User: Which surface of the target does this nanobody cover? The target is pyridoxal phosphate homeostasis protein from unclassified Acidobacteriota.

Target sequence: MIADRVAAVRERITRAAKRASRPPEKVTLLAVSKTFPPEAVREAYAAGVRDFGENRVQEAETKVPVLADLAKAGLHWHLVGHLQSNKARRAVALFEWIESLDGVDLARRLARVGEETARAVRALVQVDLAEEDAKSGLPEAELMAGLEAMRGLAPLRVEGLMVLPPYFDDPQAARPFFRRLRELRDQALAAGLLAGGELSMGMSHDLEVAVEEGATIVRVGTAIFGERPPREA

Starting nanobody: QVQLQESGGGLVQPGGSLRLSCAASGFTSSIANMRWYRQAPGEEREFVAFIHVRIGYTNYADSVKGRFTISRDNGKNTLYLQMNSLKPEDTAVYFCVAVLTSGAKSWGQGTQVTVSS

Co-folded model of the target and the binder:
Amino acid sequence: MIADRVAAVRERITRAAKRASRPPEKVTLLAVSKTFPPEAVREAYAAGVRDFGENRVQEAETKVPVLADLAKAGLHWHLVGHLQSNKARRAVALFEWIESLDGVDLARRLARVGEETARAVRALVQVDLAEEDAKSGLPEAELMAGLEAMRGLAPLRVEGLMVLPPYFDDPQAARPFFRRLRELRDQALAAGLLAGGELSMGMSHDLEVAVEEGATIVRVGTAIFGERPPREA
Amino acid sequence: QVQLQESGGGLVQPGGSLRLSCAASGFTSSIANMRWYRQAPGEEREFVAFIHVRIGYTNYADSVKGRFTISRDNGKNTLYLQMNSLKPEDTAVYFCVAVLTSGAKSWGQGTQVTVSS
């Protein structure tokens, strides 16, 4: 059941944090609820999860309002998938966090929407370390200049960094990506370029490695909700 | 302030192999990643291979995957492209690129690879 899976994932986090001499409470479990109904979100919330991730604005529009009672009680919604600029207003209306900020133009759009709607906009910049064919995230070499250009774009607050490495069969193969993101976060903090120190990295397969390397948010889907239902049953 | 000098191009028969080299000099400690690009006459420049300097992760264009290997020497001043099972469509000028942590790019002059019988 979802409650048992949440407990198992929290134990994995706790063990990894202790191996790394980190307090486990410094690691936020973000449950990735894409493709699952609002009832699954309620079950995970009842099991203690407070942070939930969605990939797509359109899907979130069908879930977030149905779960408004939980948001009022302390549930935090994160957008973890690619955000098209033309959906920025809809995303700001639904999500407390946008973890997929991938460029200065989108940052300016989010800040403008936040100002016009009087809403705080909390973001993590997604960094592209692998530079695979599909463009995901801000290229690493553009990061520091991009963060500099994002300064002063109130009410946007860039509170950390996010990475989505390539998939590896061996979870240890992701370790250099997680370590590099931490190094970039530390560099950006030292330069005064971030409003917080969040590191969103690690998923069901490699969360232990990510926690050991300093993750503050781990994004877990299948280990909590099980396999996704077929799109067309 | 990074200078790149390619070598190793030439004429080769289909199915043959070549190894391209790219010697880096200057302020090389600031390099974040290195790449190979190629450009055939009348075509746009296309990505071939990538290596992240600190991570060591490599990736390749689909058209060369399994045939080409990007690498760096232990001294980290020379980039290589091992090109195996060459095809006529691999004919192009090959460019070495270094991308610095500042965001600046340095390009080599290019080396011609011609695959023809």

Expert: It covers a patch of loops and helices that combines acidic residues (Glu131, Glu132, Glu140) with nonpolar ones (Leu129, Ala130, Pro166, Phe168, Pro176, Phe177) and the basic Arg180. Every structure and outcome here comes from a prediction model, with no binding measured. Numbering runs sequentially along each chain rather than following an antibody scheme.

User: With the starting nanobody as the baseline, what does p.Ala32His do in CDR1?

Expert: Ala32 only grazes the target's Glu140. The mutant ranks far worse, and the model cannot place it reliably on the target. There may be too little room for a ring where the methyl group sits.

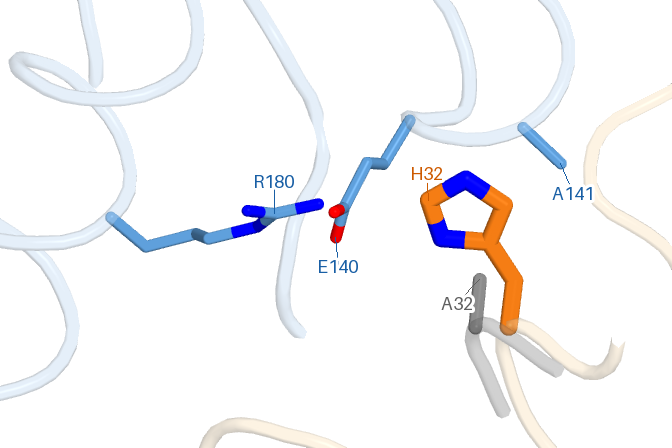
The p.Ala32His swap near target Glu140, Ala141 and Arg180, with the old side chain gray, the new one orange and target residues blue. Throughout, dashed lines are the polar contacts of just the one model drawn; the discussion ignores those that don't recur across predictions.

User: What about p.Arg35Thr/p.Tyr57Phe?

Expert: Arg35 in CDR1 forms a salt bridge with target Glu131. Tyr57 in CDR2 lies against target Ala130, Pro166, Phe168 and Phe177 and hydrogen-bonds to Glu132. Predicted affinity is much lower, and no dependable complex emerges. Losing the charge, the hydroxyl or both could be responsible.

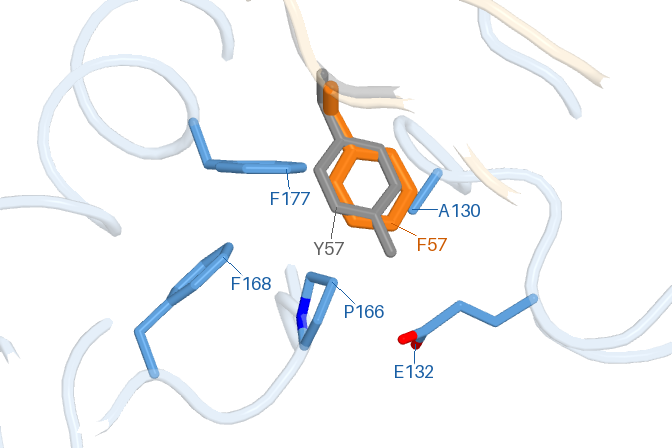
The p.Tyr57Phe swap with target Ala130, Glu132, Pro166, Phe168 and Phe177.

User: How does p.His52Phe fare?

Expert: His52 in CDR2 rests against target Glu140 and hydrogen-bonds to it. By the model, this mutant is far less likely to bind, and its placement is uncertain. Phenylalanine keeps a ring but cannot donate a hydrogen bond to the carboxylate, which may explain the loss.

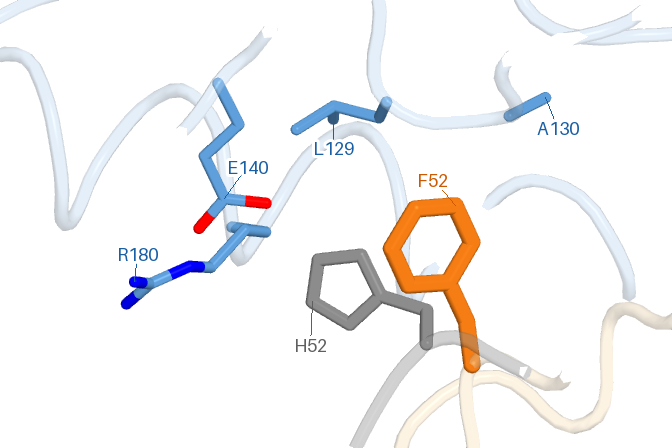
The p.His52Phe mutant laid onto the baseline's pose, with target Leu129, Ala130, Glu140 and Arg180.

User: And p.Gly103Thr, in CDR3?

Expert: Gly103 makes a backbone-to-backbone hydrogen bond with target Ala141. The mutant ranks about the same, so the baseline stays. Thr103 leans on target Glu142 in place of that bond, and the binder's framework Asp62 is no longer near the like-charged target Asp133. These gains and losses may cancel.

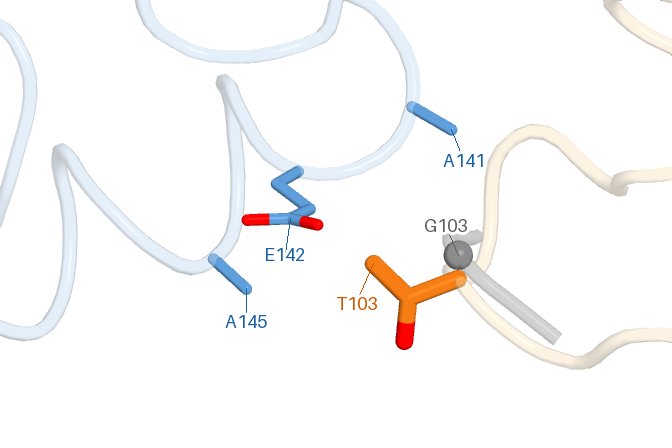
The p.Gly103Thr swap with target Ala141, Glu142 and Ala145.

User: What happens with p.Tyr57Val/p.Asn59Leu?

Expert: Both are in CDR2, where Tyr57 covers the target's patch around Phe168 and Asn59 hydrogen-bonds to the backbone of target Ala130. The pair is predicted to diminish binding sharply, leaving no trustworthy arrangement. Valine lacks the ring's reach and leucine lacks the amide, so either swap might be costly.

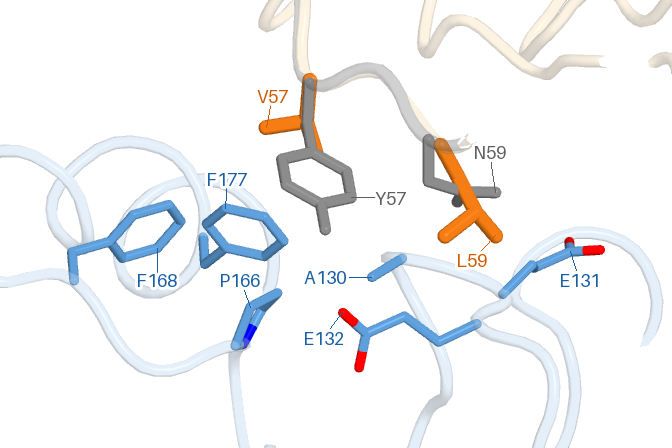
The p.Tyr57Val/p.Asn59Leu mutant laid onto the baseline's pose, with target Ala130, Glu131, Glu132, Pro166, Phe168 and Phe177.

User: What does p.Gly103Asn give?

Expert: This again replaces the glycine bonded to the backbone of target Ala141. The mutant ranks far worse and finds no clear position on the target. Since threonine is tolerated, a strict need for glycine cannot be the reason, and the contacts leave the difference unexplained.

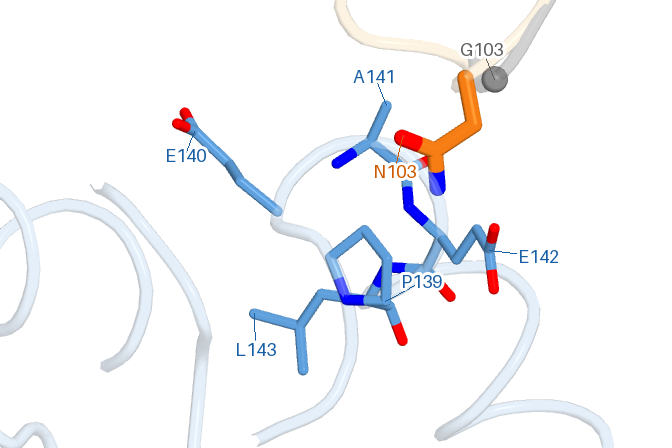
The p.Gly103Asn mutant laid onto the baseline's pose, with target Pro139 through Leu143.

User: How about p.His52Thr?

Expert: The swap removes the imidazole that touches and hydrogen-bonds to target Glu140. Predicted affinity is far lower, with no reliable docking. Threonine can donate a hydrogen bond, but is probably too short to stand in for histidine.

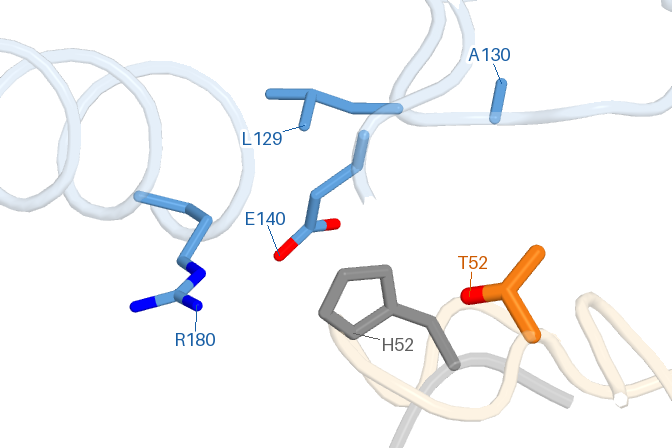
The p.His52Thr swap with target Leu129, Ala130, Glu140 and Arg180.

User: And p.Phe50His/p.His52Tyr together?

Expert: Phe50 in CDR2 sits against target Ala130 and Glu131, while His52 engages Glu140. The model finds this mutant much less likely to bind and settles on no convincing complex. Tyrosine may be too long at position 52, where other replacements also fare poorly, but the more polar ring at 50 could contribute.

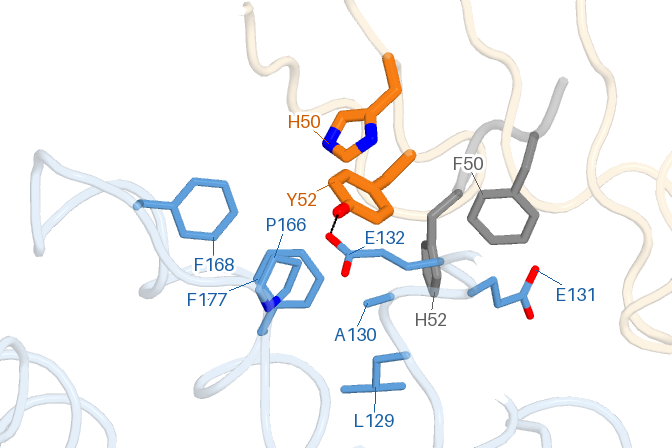
The p.Phe50His/p.His52Tyr swaps with target Leu129 through Glu132, Pro166, Phe168 and Phe177.

User: What does p.Phe50Tyr do alone?

Expert: It adds a hydroxyl to the ring lying against target Ala130 and Glu131. Predicted affinity is essentially unchanged, and the swap is not kept. Tyr50 retains those contacts and adds a hydrogen bond to the backbone of target Leu129. That bond may only repay the cost of stripping water from the hydroxyl.

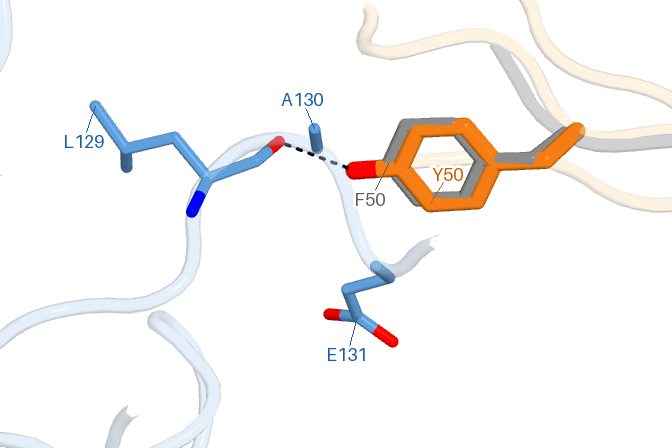
The p.Phe50Tyr swap with target Leu129, Ala130 and Glu131.

User: How does p.Tyr57Trp/p.Gly103Leu compare?

Expert: Tyr57 links the target's nonpolar patch to Glu132, and Gly103 pairs with the backbone of target Ala141. This mutant ranks much worse, with too uncertain a placement to read contacts from. Both swaps add bulk, so crowding is plausible at either site.

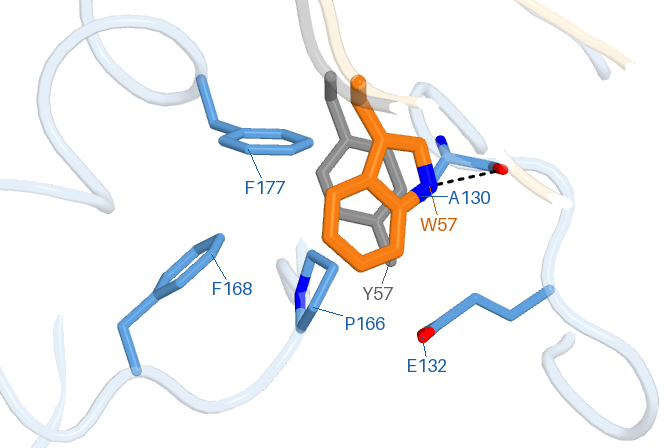
The p.Tyr57Trp swap with target Ala130, Glu132, Pro166, Phe168 and Phe177.

User: What about p.Arg54Ile?

Expert: Arg54 in CDR2 forms a salt bridge with target Glu183 but also sits near the positive target Arg180. The swap is predicted to boost binding, and this mutant becomes the baseline. Ile54 nestles against Arg180, while the salt bridge and the binder's Asn59 hydrogen bond to target Ala130 are lost. Trading charge repulsion for packing probably outweighs those losses, since arginine's long side chain offers a surface for nonpolar contact.

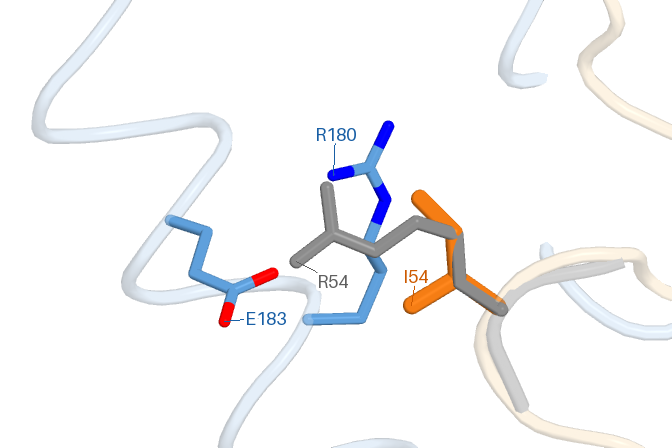
The p.Arg54Ile swap with target Arg180 and Glu183.

User: On that baseline, what does p.Tyr57Leu/p.Thr101Met do?

Expert: Tyr57 has its ring on the target's nonpolar patch and its hydroxyl at Glu132, while Thr101 in CDR3 just brushes target Ala141. Binding is far less likely, by the model, and no credible complex forms. I suspect the lost tyrosine because its contacts are more extensive, though methionine's effect is not separated out.

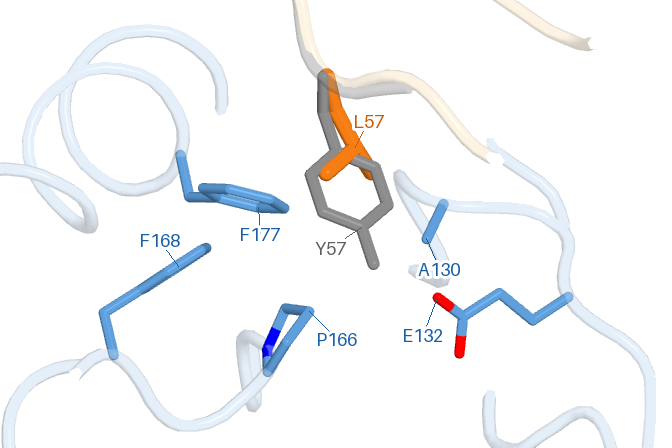
The p.Tyr57Leu swap with target Ala130, Glu132, Pro166, Phe168 and Phe177.

User: And p.Tyr57Asn by itself?

Expert: The tyrosine touches target Ala130, Pro166, Phe168 and Phe177 and bonds to Glu132. The mutant ranks worse. Asn57 keeps only the contact with Phe177, suggesting that a small amide cannot span the patch. The drop is milder than for the paired swaps involving position 57, so their partner swaps may matter too.

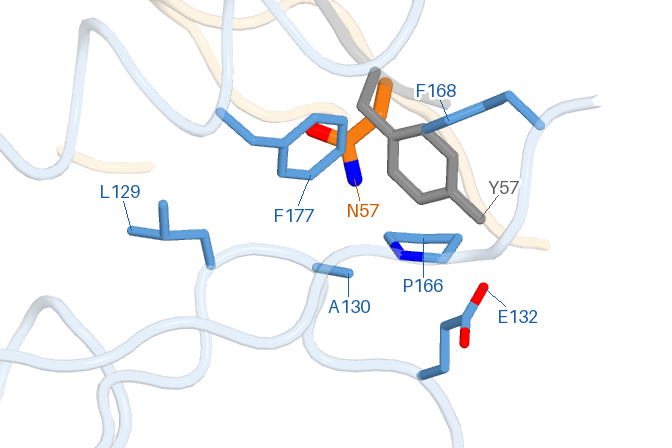
The p.Tyr57Asn swap with target Leu129, Ala130, Glu132, Pro166, Phe168 and Phe177.

User: What happens with p.Ile55Thr?

Expert: Ile55 in CDR2 is tucked among target Leu129, Pro176, Phe177 and Arg180. Predicted affinity is much lower, and the model loses any firm placement. Threonine is also branched, but it is smaller and carries a hydroxyl, which probably suits these largely greasy surroundings poorly.

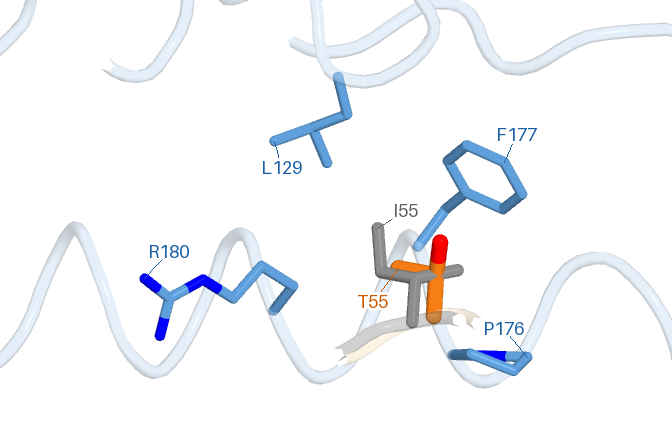
The p.Ile55Thr swap with target Leu129, Pro176, Phe177 and Arg180.

User: How does p.Thr101Leu/p.Ser102Asn fare?

Expert: Both CDR3 residues make only glancing contact with target Ala141. The mutant ranks better and becomes the baseline. Leu101 lightly touches target Ala141 and Arg180, and Asn102 still just reaches Ala141. Elsewhere, the binder's Tyr57 gains packing against target Glu132, and Asn59 regains its hydrogen bond to the Ala130 backbone. The pair may help CDR2 settle, but neither swap can take the credit alone.

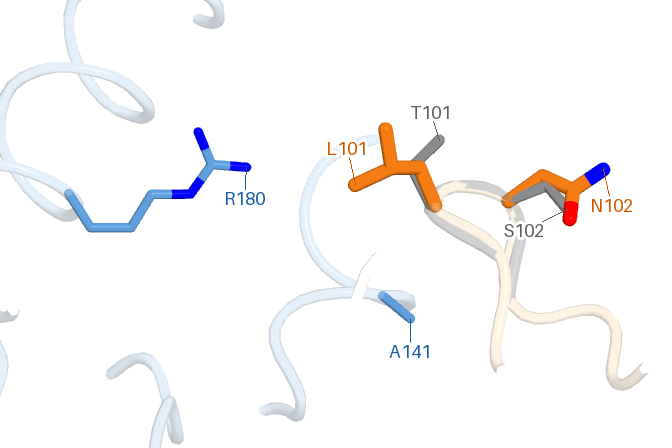
The p.Thr101Leu/p.Ser102Asn swaps with target Ala141 and Arg180.

User: Which design is best overall?

Expert: The one carrying p.Arg54Ile/p.Thr101Leu/p.Ser102Asn. It ranks far better than the starting nanobody, although confidence in its predicted interface is only moderate.

Final sequence: QVQLQESGGGLVQPGGSLRLSCAASGFTSSIANMRWYRQAPGEEREFVAFIHVIIGYTNYADSVKGRFTISRDNGKNTLYLQMNSLKPEDTAVYFCVAVLLNGAKSWGQGTQVTVSS

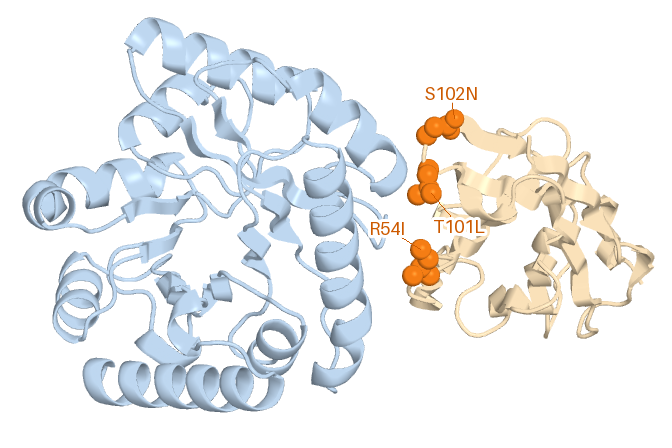
The whole final complex, with the target pale blue, the binder pale orange and side chains that differ from the start as orange spheres.

User: What does this target want from a binder?

Expert: The predictions favor an interface carried by CDR2. They prefer histidine at binder position 52 for target Glu140, a nonpolar isoleucine at 55 against Leu129, Pro176 and Phe177, and tyrosine at 57 to cover Pro166 and Phe168 while reaching Glu132. At 54, beside target Arg180, isoleucine is favored over a positive arginine, and position 50 accepts phenylalanine or tyrosine.

Around that core, the binder's Arg35 pairs with target Glu131 and Asn59 bonds to the Ala130 backbone, though neither is tested alone. In CDR3, Leu101 and Asn102 are favored together, with glycine or threonine at 103.

The predictions argue against histidine at 32, asparagine at 103, replacing His52, and putting smaller polar side chains at 55 or 57.